# Interface substitutions in a minibinder against a Mucilaginibacter response regulator

The target was a response regulator transcription factor from Mucilaginibacter.

Target sequence: MAAKILVIEDDKDILDVLEYVLEDAGYDVITAANGSVLVNINAIKPDVILIDEWLGAEKGSQHCKFLKSTTAMRHIPVVMMSAAMDIEHIADECGADAYIKKPFDIDHVTFITGSLLGNTVSNSCLPV

Starting binder sequence: PPPGAEEARVGLEEHKQFLKEIVFNMPWPGSLRAKRYELARILQNTRNLQGQHESGDVSAEEALRRLQELKDEAEAVLAQ

Predicted structure:
Amino acid sequence: MAAKILVIEDDKDILDVLEYVLEDAGYDVITAANGSVLVNINAIKPDVILIDEWLGAEKGSQHCKFLKSTTAMRHIPVVMMSAAMDIEHIADECGADAYIKKPFDIDHVTFITGSLLGNTVSNSCLPV
Amino acid sequence: PPPGAEEARVGLEEHKQFLKEIVFNMPWPGSLRAKRYELARILQNTRNLQGQHESGDVSAEEALRRLQELKDEAEAVLAQ
Repeated sequence: MAAKILVIEDDKDILDVLEYVLEDAGYDVITAANGSVLVNINAIKPDVILIDEWLGAEKGSQHCKFLKSTTAMRHIPVVMMSAAMDIEHIADECGADAYIKKPFDIDHVTFITGSLLGNTVSNSCLPV
Repeated sequence: PPPGAEEARVGLEEHKQFLKEIVFNMPWPGSLRAKRYELARILQNTRNLQGQHESGDVSAEEALRRLQELKDEAEAVLAQ
């Protein structure tokens, strides 16, 4: 079946565009406005998680740290999204697999997501 | 507010809402999938410009110029 993407973003307009773009690319998309959805992660079984850094009172990077510190969940690729100038640093500190700086191009979202799903390579490098 | 700031703010919001209605609240047969995607791209670019203008990264004059380009682009896609 189609790969499943969990998108956590509290701006409804951004969430609507992300959902459309990813569904058009052939993914099953599950959306949420905050991190409370993560209590259901074992039922959702997402193949990629897109998390905005600013979720009201929550920080997406803290959710990312939690996911990456949990053996059962750390294999799930996490993409951080933010307008913050230091998003690359934030992503590195929380262990995110990629980041998308806002403002974003919709093609970049599908490119990053597809790269993580199609090219999710284990620690072994492929021969040149 | 700087000259043209209200015109830019209103114009960006109106164009965003126009595209949202078309992309999300109209039926789209599969044969028009590419057209819908192009309008969604323009919608996101309009939102990007709106945010840049609100943050002060883009002047009102530049926002109005780029907004006209986005409107022209949407009109061209709709005319296809």

All structures and binding outcomes reported here were produced by computation, and none was measured.

## The target helix from Asp13 to Tyr20

The first step, Lys20Tyr in the binder's first helix, scored far below the starting design, which served as the initial reference. Lys20 had rested against the target's Asp13 and formed a salt bridge with it. Tyrosine has no positive charge to offer that carboxylate, which probably contributed to the loss. The variant could not be placed reliably on the target, so the contacts of the new ring remained unknown.

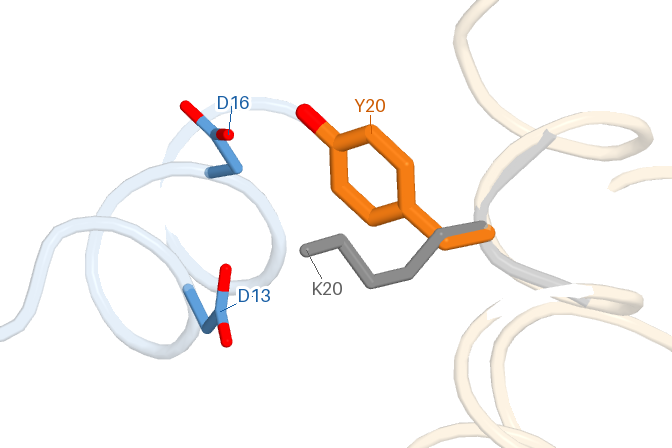
Lys20Tyr overlaid on the earlier design's pose near target Asp13 and Asp16, with the old side chain in gray, the new one in orange and the target's residues in blue. Here and below, any dashes link polar atoms that lie close in one sampled model; the text follows the consensus of the predictions, so the two can differ.

Arg36Lys, in the binder's second helix, came out far behind the reference in the prediction. Arg36 had lain against the target's Tyr20, and with lysine there the binding mode became uncertain. Since the charge was preserved, the result suggested a role for arginine's reach or for its flat guanidinium group, which can lie along an aromatic ring.

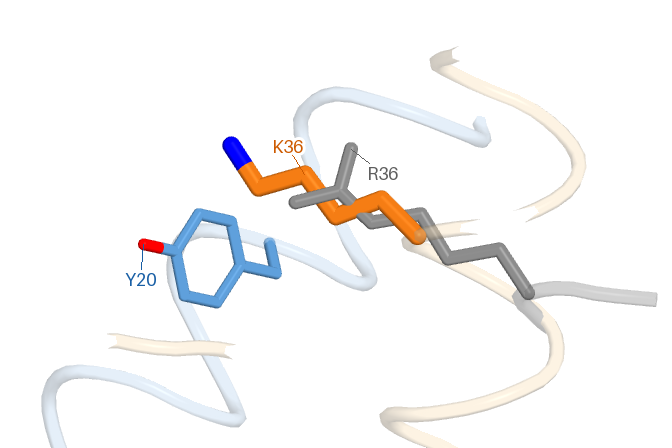
Arg36Lys beside target Tyr20.

In step 3, Leu43Trp scored far below the reference. Leu43, on the second helix, had made a nonpolar contact with the target's Val17. No dependable complex was obtained with tryptophan, whose large, rigid indole may have been too bulky for the space between the helices.

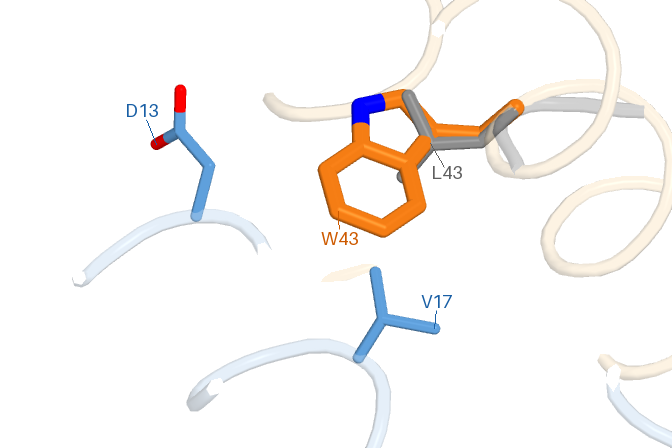
Leu43Trp overlaid on the earlier design's pose near target Asp13 and Val17.

Step 4 returned to binder position 36 with Arg36Phe, which fell far behind in the prediction. A phenyl ring could in principle have replaced arginine's contact with the target's Tyr20, but no well-defined arrangement emerged. Aromatic character was apparently no more sufficient here than charge had been.

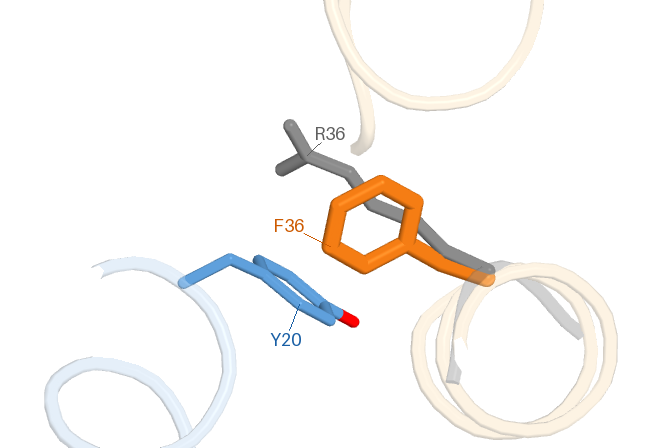
Arg36Phe overlaid on the earlier design's pose beside target Tyr20.

## Tyr20 and the surrounding carboxylates

Tyr37His, on the binder's second helix, scored below the reference. Tyr37 had spanned two parts of the target, with a backbone hydrogen bond to Tyr20 on one side, and a contact with Ile106 and a hydrogen bond to Asp107 on the other. Histidine is shorter and more polar, and might not both cover the isoleucine and reach the aspartate. The variant's position on the target was too uncertain to confirm this.

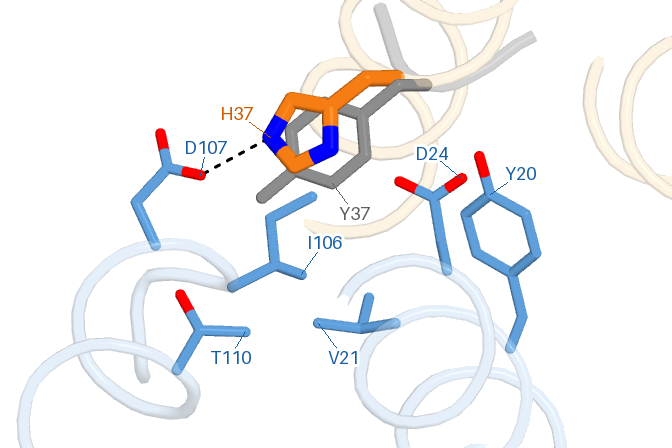
Tyr37His among target Tyr20, Val21, Asp24, Ile106, Asp107 and Thr110.

With Lys20Glu, the sixth step, the binder came out far behind in the prediction. The substitution replaced the salt-bridge partner of the target's Asp13 with a like charge, and left no trustworthy model of the complex. Together with the tyrosine result, it pointed to a need for a positive side chain at binder position 20.

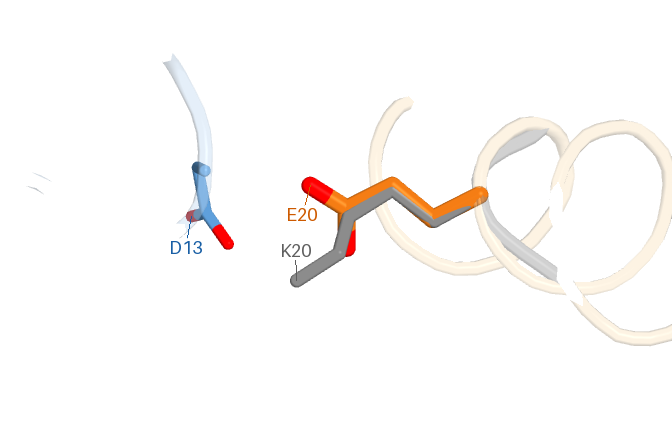
Lys20Glu overlaid on the earlier design's pose next to target Asp13.

Arg36Met followed and scored far below the reference. Methionine offered a long, flexible, nonpolar chain in place of the arginine lying on the target's Tyr20, yet the complex was again poorly defined. Lysine, phenylalanine and methionine each mimic part of arginine, so its combination of length, flatness and charge seemed to matter, although the original contact alone did not explain such large losses.

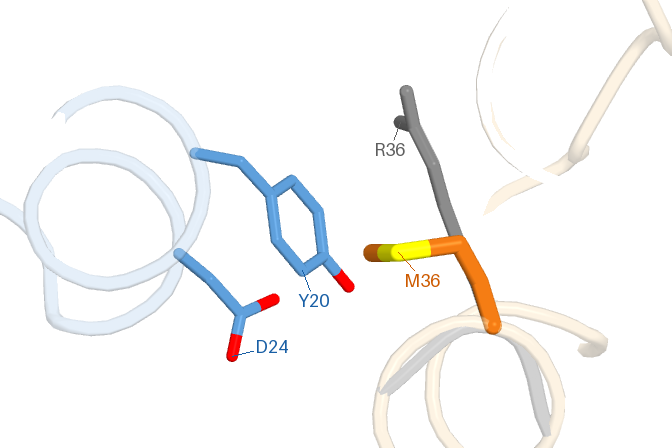
Arg36Met overlaid on the earlier design's pose near target Tyr20 and Asp24.

In step 8, Arg33Lys came out far behind in the prediction. Arg33, on the binder's second helix, had held the target's Asp24 through both a salt bridge and a hydrogen bond to its backbone. A guanidinium group can donate hydrogen bonds across a wider span than lysine's single amino group, which may be why keeping the charge was not enough. The lysine variant had no reliable placement.

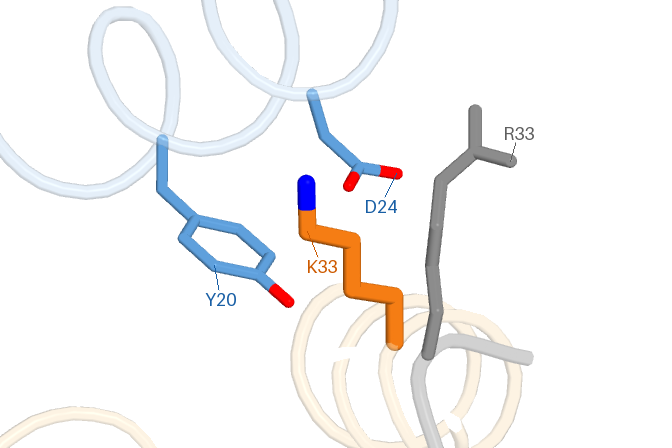
Arg33Lys near target Tyr20 and Asp24.

## The segment from Pro103 to Asp107

Gln52Glu, farther along the binder's second helix, scored below the reference. Gln52 had only grazed the target's Pro103, so the old contact did little to explain the decline or the uncertain binding mode that came with it. An added negative charge may have been unfavorable near so acidic a target surface.

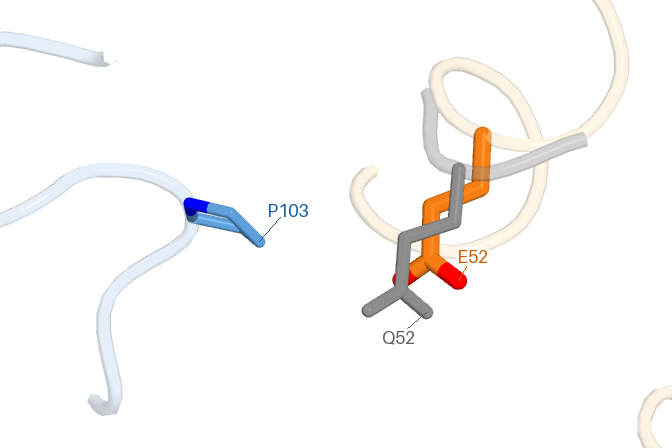
Gln52Glu beside target Pro103.

The tenth step, Gln44Glu, put the binder far behind the reference in the prediction. Gln44, also on the second helix, had sat against the target's Phe104 and Ile106. Glutamate has nearly the same shape, but burying its charge against nonpolar residues would be costly. This remained an inference, as the variant could not be positioned with confidence.

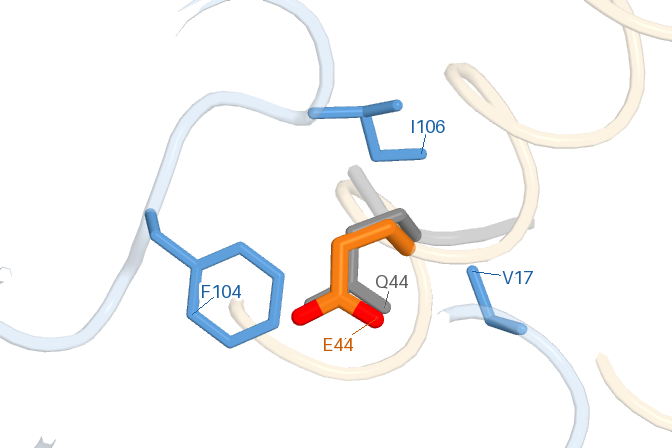
Gln44Glu facing target Val17, Phe104 and Ile106.

Arg41Asn, one helical turn away, scored far below the reference. Arg41 had both leaned on the target's Ile106 and formed a salt bridge with Asp107. The short, neutral asparagine could supply no salt bridge and probably little of the packing, and no credible complex was modelled for it.

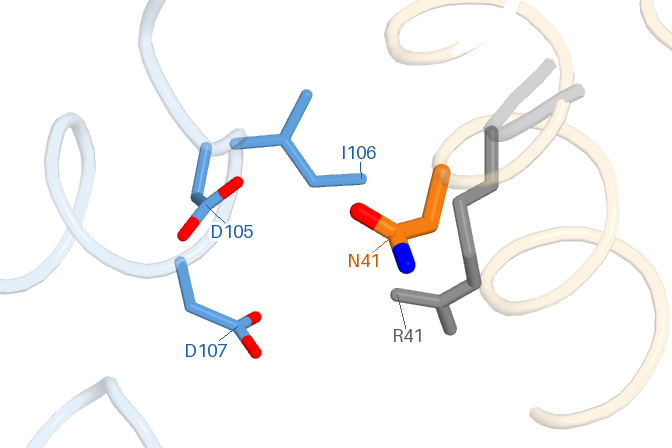
Arg41Asn near target Asp105, Ile106 and Asp107.

In step 12, Gln44Leu came out ahead in the prediction. Leucine kept glutamine's contacts with the target's Phe104 and Ile106 and also reached Ile14, while elsewhere the binder's Lys16 settled against the target's Asp13. Set beside the glutamate result, this suggested a hydrophobic site that tolerated an amide, rejected an acid and preferred a hydrocarbon. The Leu44 design became the reference.

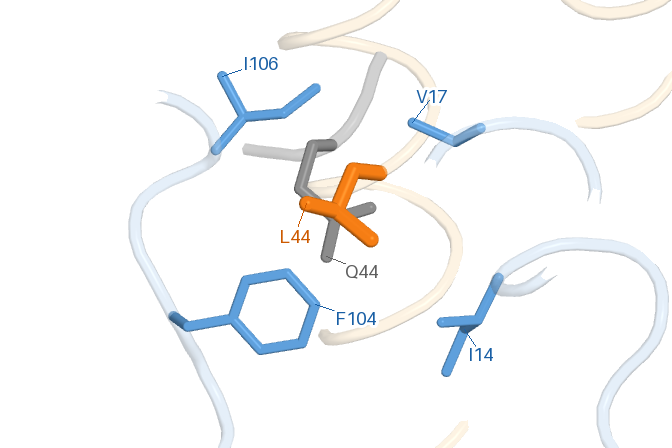
Gln44Leu among target Ile14, Val17, Phe104 and Ile106.

Made on that background, Gln52Phe scored about level with the reference. The ring turned glutamine's glancing contact with the target's Pro103 into a fuller one, without a corresponding predicted benefit. Binder position 52 appeared to be peripheral, sensitive to an acid but gaining little from extra packing, and Gln52 was retained.

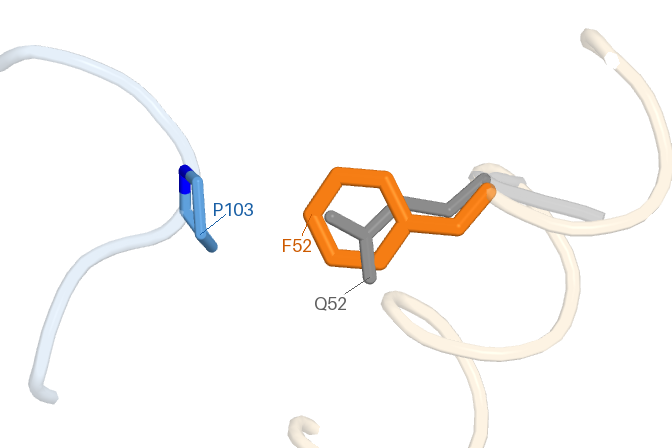
Gln52Phe beside target Pro103.

## The surface around Asp13, Ile14 and Pro103

Lys20Arg, the fourteenth step, scored above the reference. The binder's lysine had touched and paired with the target's Asp13, whereas arginine formed salt bridges with both Asp13 and Asp16. It also came close to the like charge of the target's Lys12, but the added pairing evidently outweighed any repulsion. This fitted the earlier results with tyrosine and glutamate, since the site seemed to need a positive charge and to favor one that could span neighboring carboxylates. Arg20 joined Leu44 in the new reference.

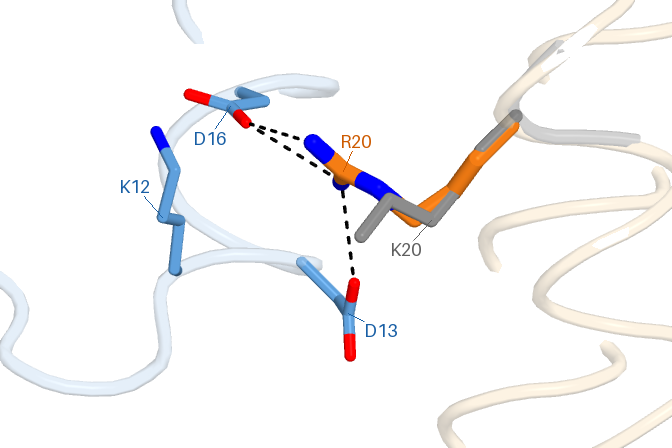
Lys20Arg near target Lys12, Asp13 and Asp16.

Next, Asn48Phe on the binder's second helix came out ahead in the prediction. In the reference, Asn48 contacted only the target's Pro103, while phenylalanine lay across Lys102, Pro103 and Phe104. The binder's Leu44 also gained a contact with the target's Val17. The broad ring probably covered the nonpolar parts of this loop better than a small amide could, and Phe48 was carried forward with Arg20 and Leu44.

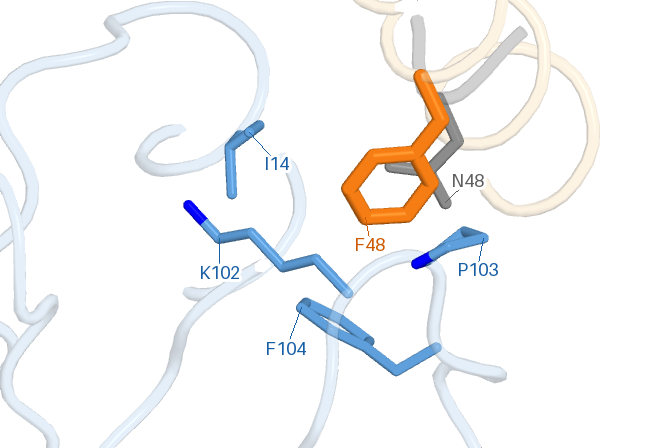
Asn48Phe near target Ile14, Lys102, Pro103 and Phe104.

Phe48Tyr scored below this updated reference. Tyrosine kept the contacts with the target's Lys102, Pro103 and Phe104 and added one with Ile14, but the binder's Arg47 lost its own contact with Ile14. The hydroxyl may have crowded the arginine or been poorly satisfied in nonpolar surroundings, though the contacts did not settle the cause. Phe48 stayed.

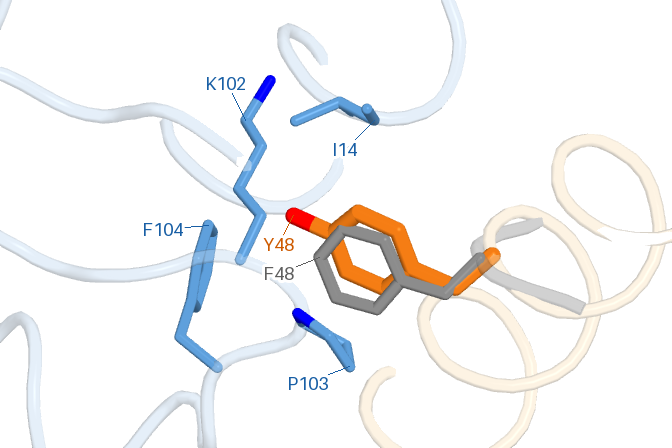
Phe48Tyr near target Ile14, Lys102, Pro103 and Phe104.

In step 17, Arg47Pro came out behind in the prediction. Arg47, on the binder's second helix, had lain against the target's Asp11, Asp13 and Ile14 and formed salt bridges with both aspartates. Proline still touched Asp13 and Ile14 but made no salt bridge, and it lacks the backbone amide hydrogen that a helix normally uses. The binder's Phe48 gained a contact with Ile14, and its Arg20 was no longer close to the target's Lys12, but these shifts did not compensate. Lost charge pairing and helix strain were both plausible causes, and Arg47 was kept.

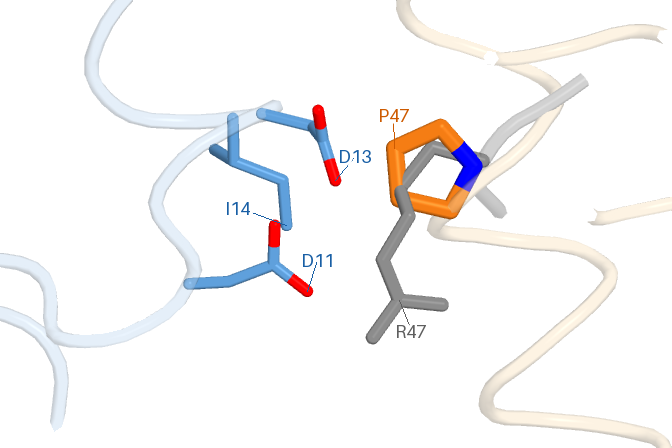
Arg47Pro near target Asp11, Asp13 and Ile14.

## The interface as a whole

The best design was the one reached in step 15, carrying Lys20Arg, Gln44Leu and Asn48Phe. It scored far above the starting design, and its interface was modelled with confidence.

Final binder sequence: PPPGAEEARVGLEEHKQFLREIVFNMPWPGSLRAKRYELARILLNTRFLQGQHESGDVSAEEALRRLQELKDEAEAVLAQ

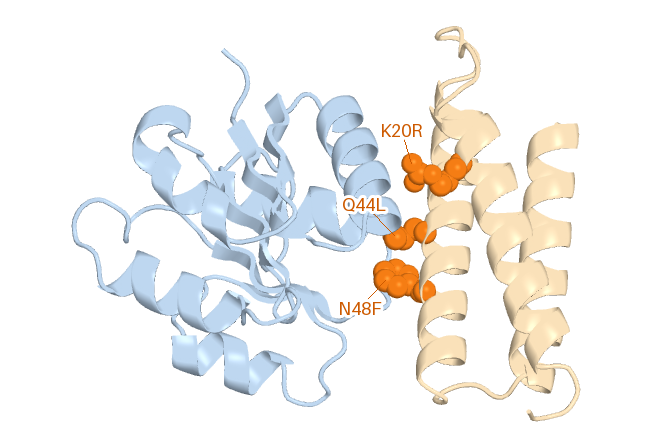
The whole final complex, with the target in pale blue, the binder in pale orange and the side chains that differ from the start as orange spheres.

The predictions favored a hydrophobic center on the binder's second helix. Position 44 did best with leucine, which met the target's Ile14, Val17, Phe104 and Ile106, and position 48 with phenylalanine, which covered the loop from Lys102 to Phe104. Leucine at 43 suited the target's Val17, and tyrosine at 37 combined contacts with the target's Val21 and Ile106 with a hydrogen bond to its Asp107.

Around this center, the predictions favored arginines on the binder. Arg20 paired with the target's Asp13 and Asp16, Arg33 with Asp24, Arg41 with Asp105 and Asp107, and Arg47 with Asp11 and Asp13, while Arg36 lay against the target's Tyr20. The binder's Lys16, Phe24 and Ala40 also took part, meeting the target's Asp13, its Asp16 and Val17, and its Tyr20 respectively, but were never varied.

The predictions disfavored acids at binder positions 20, 44 and 52, and the loss of arginine at 33, 36, 41 or 47, even to lysine where that was tried. They also argued against tryptophan at 43, histidine at 37 and tyrosine at 20 or 48, and gave no reward for a ring at 52. The preferred binder offered this target well-fitted nonpolar side chains in the middle and long, positively charged ones toward its aspartates.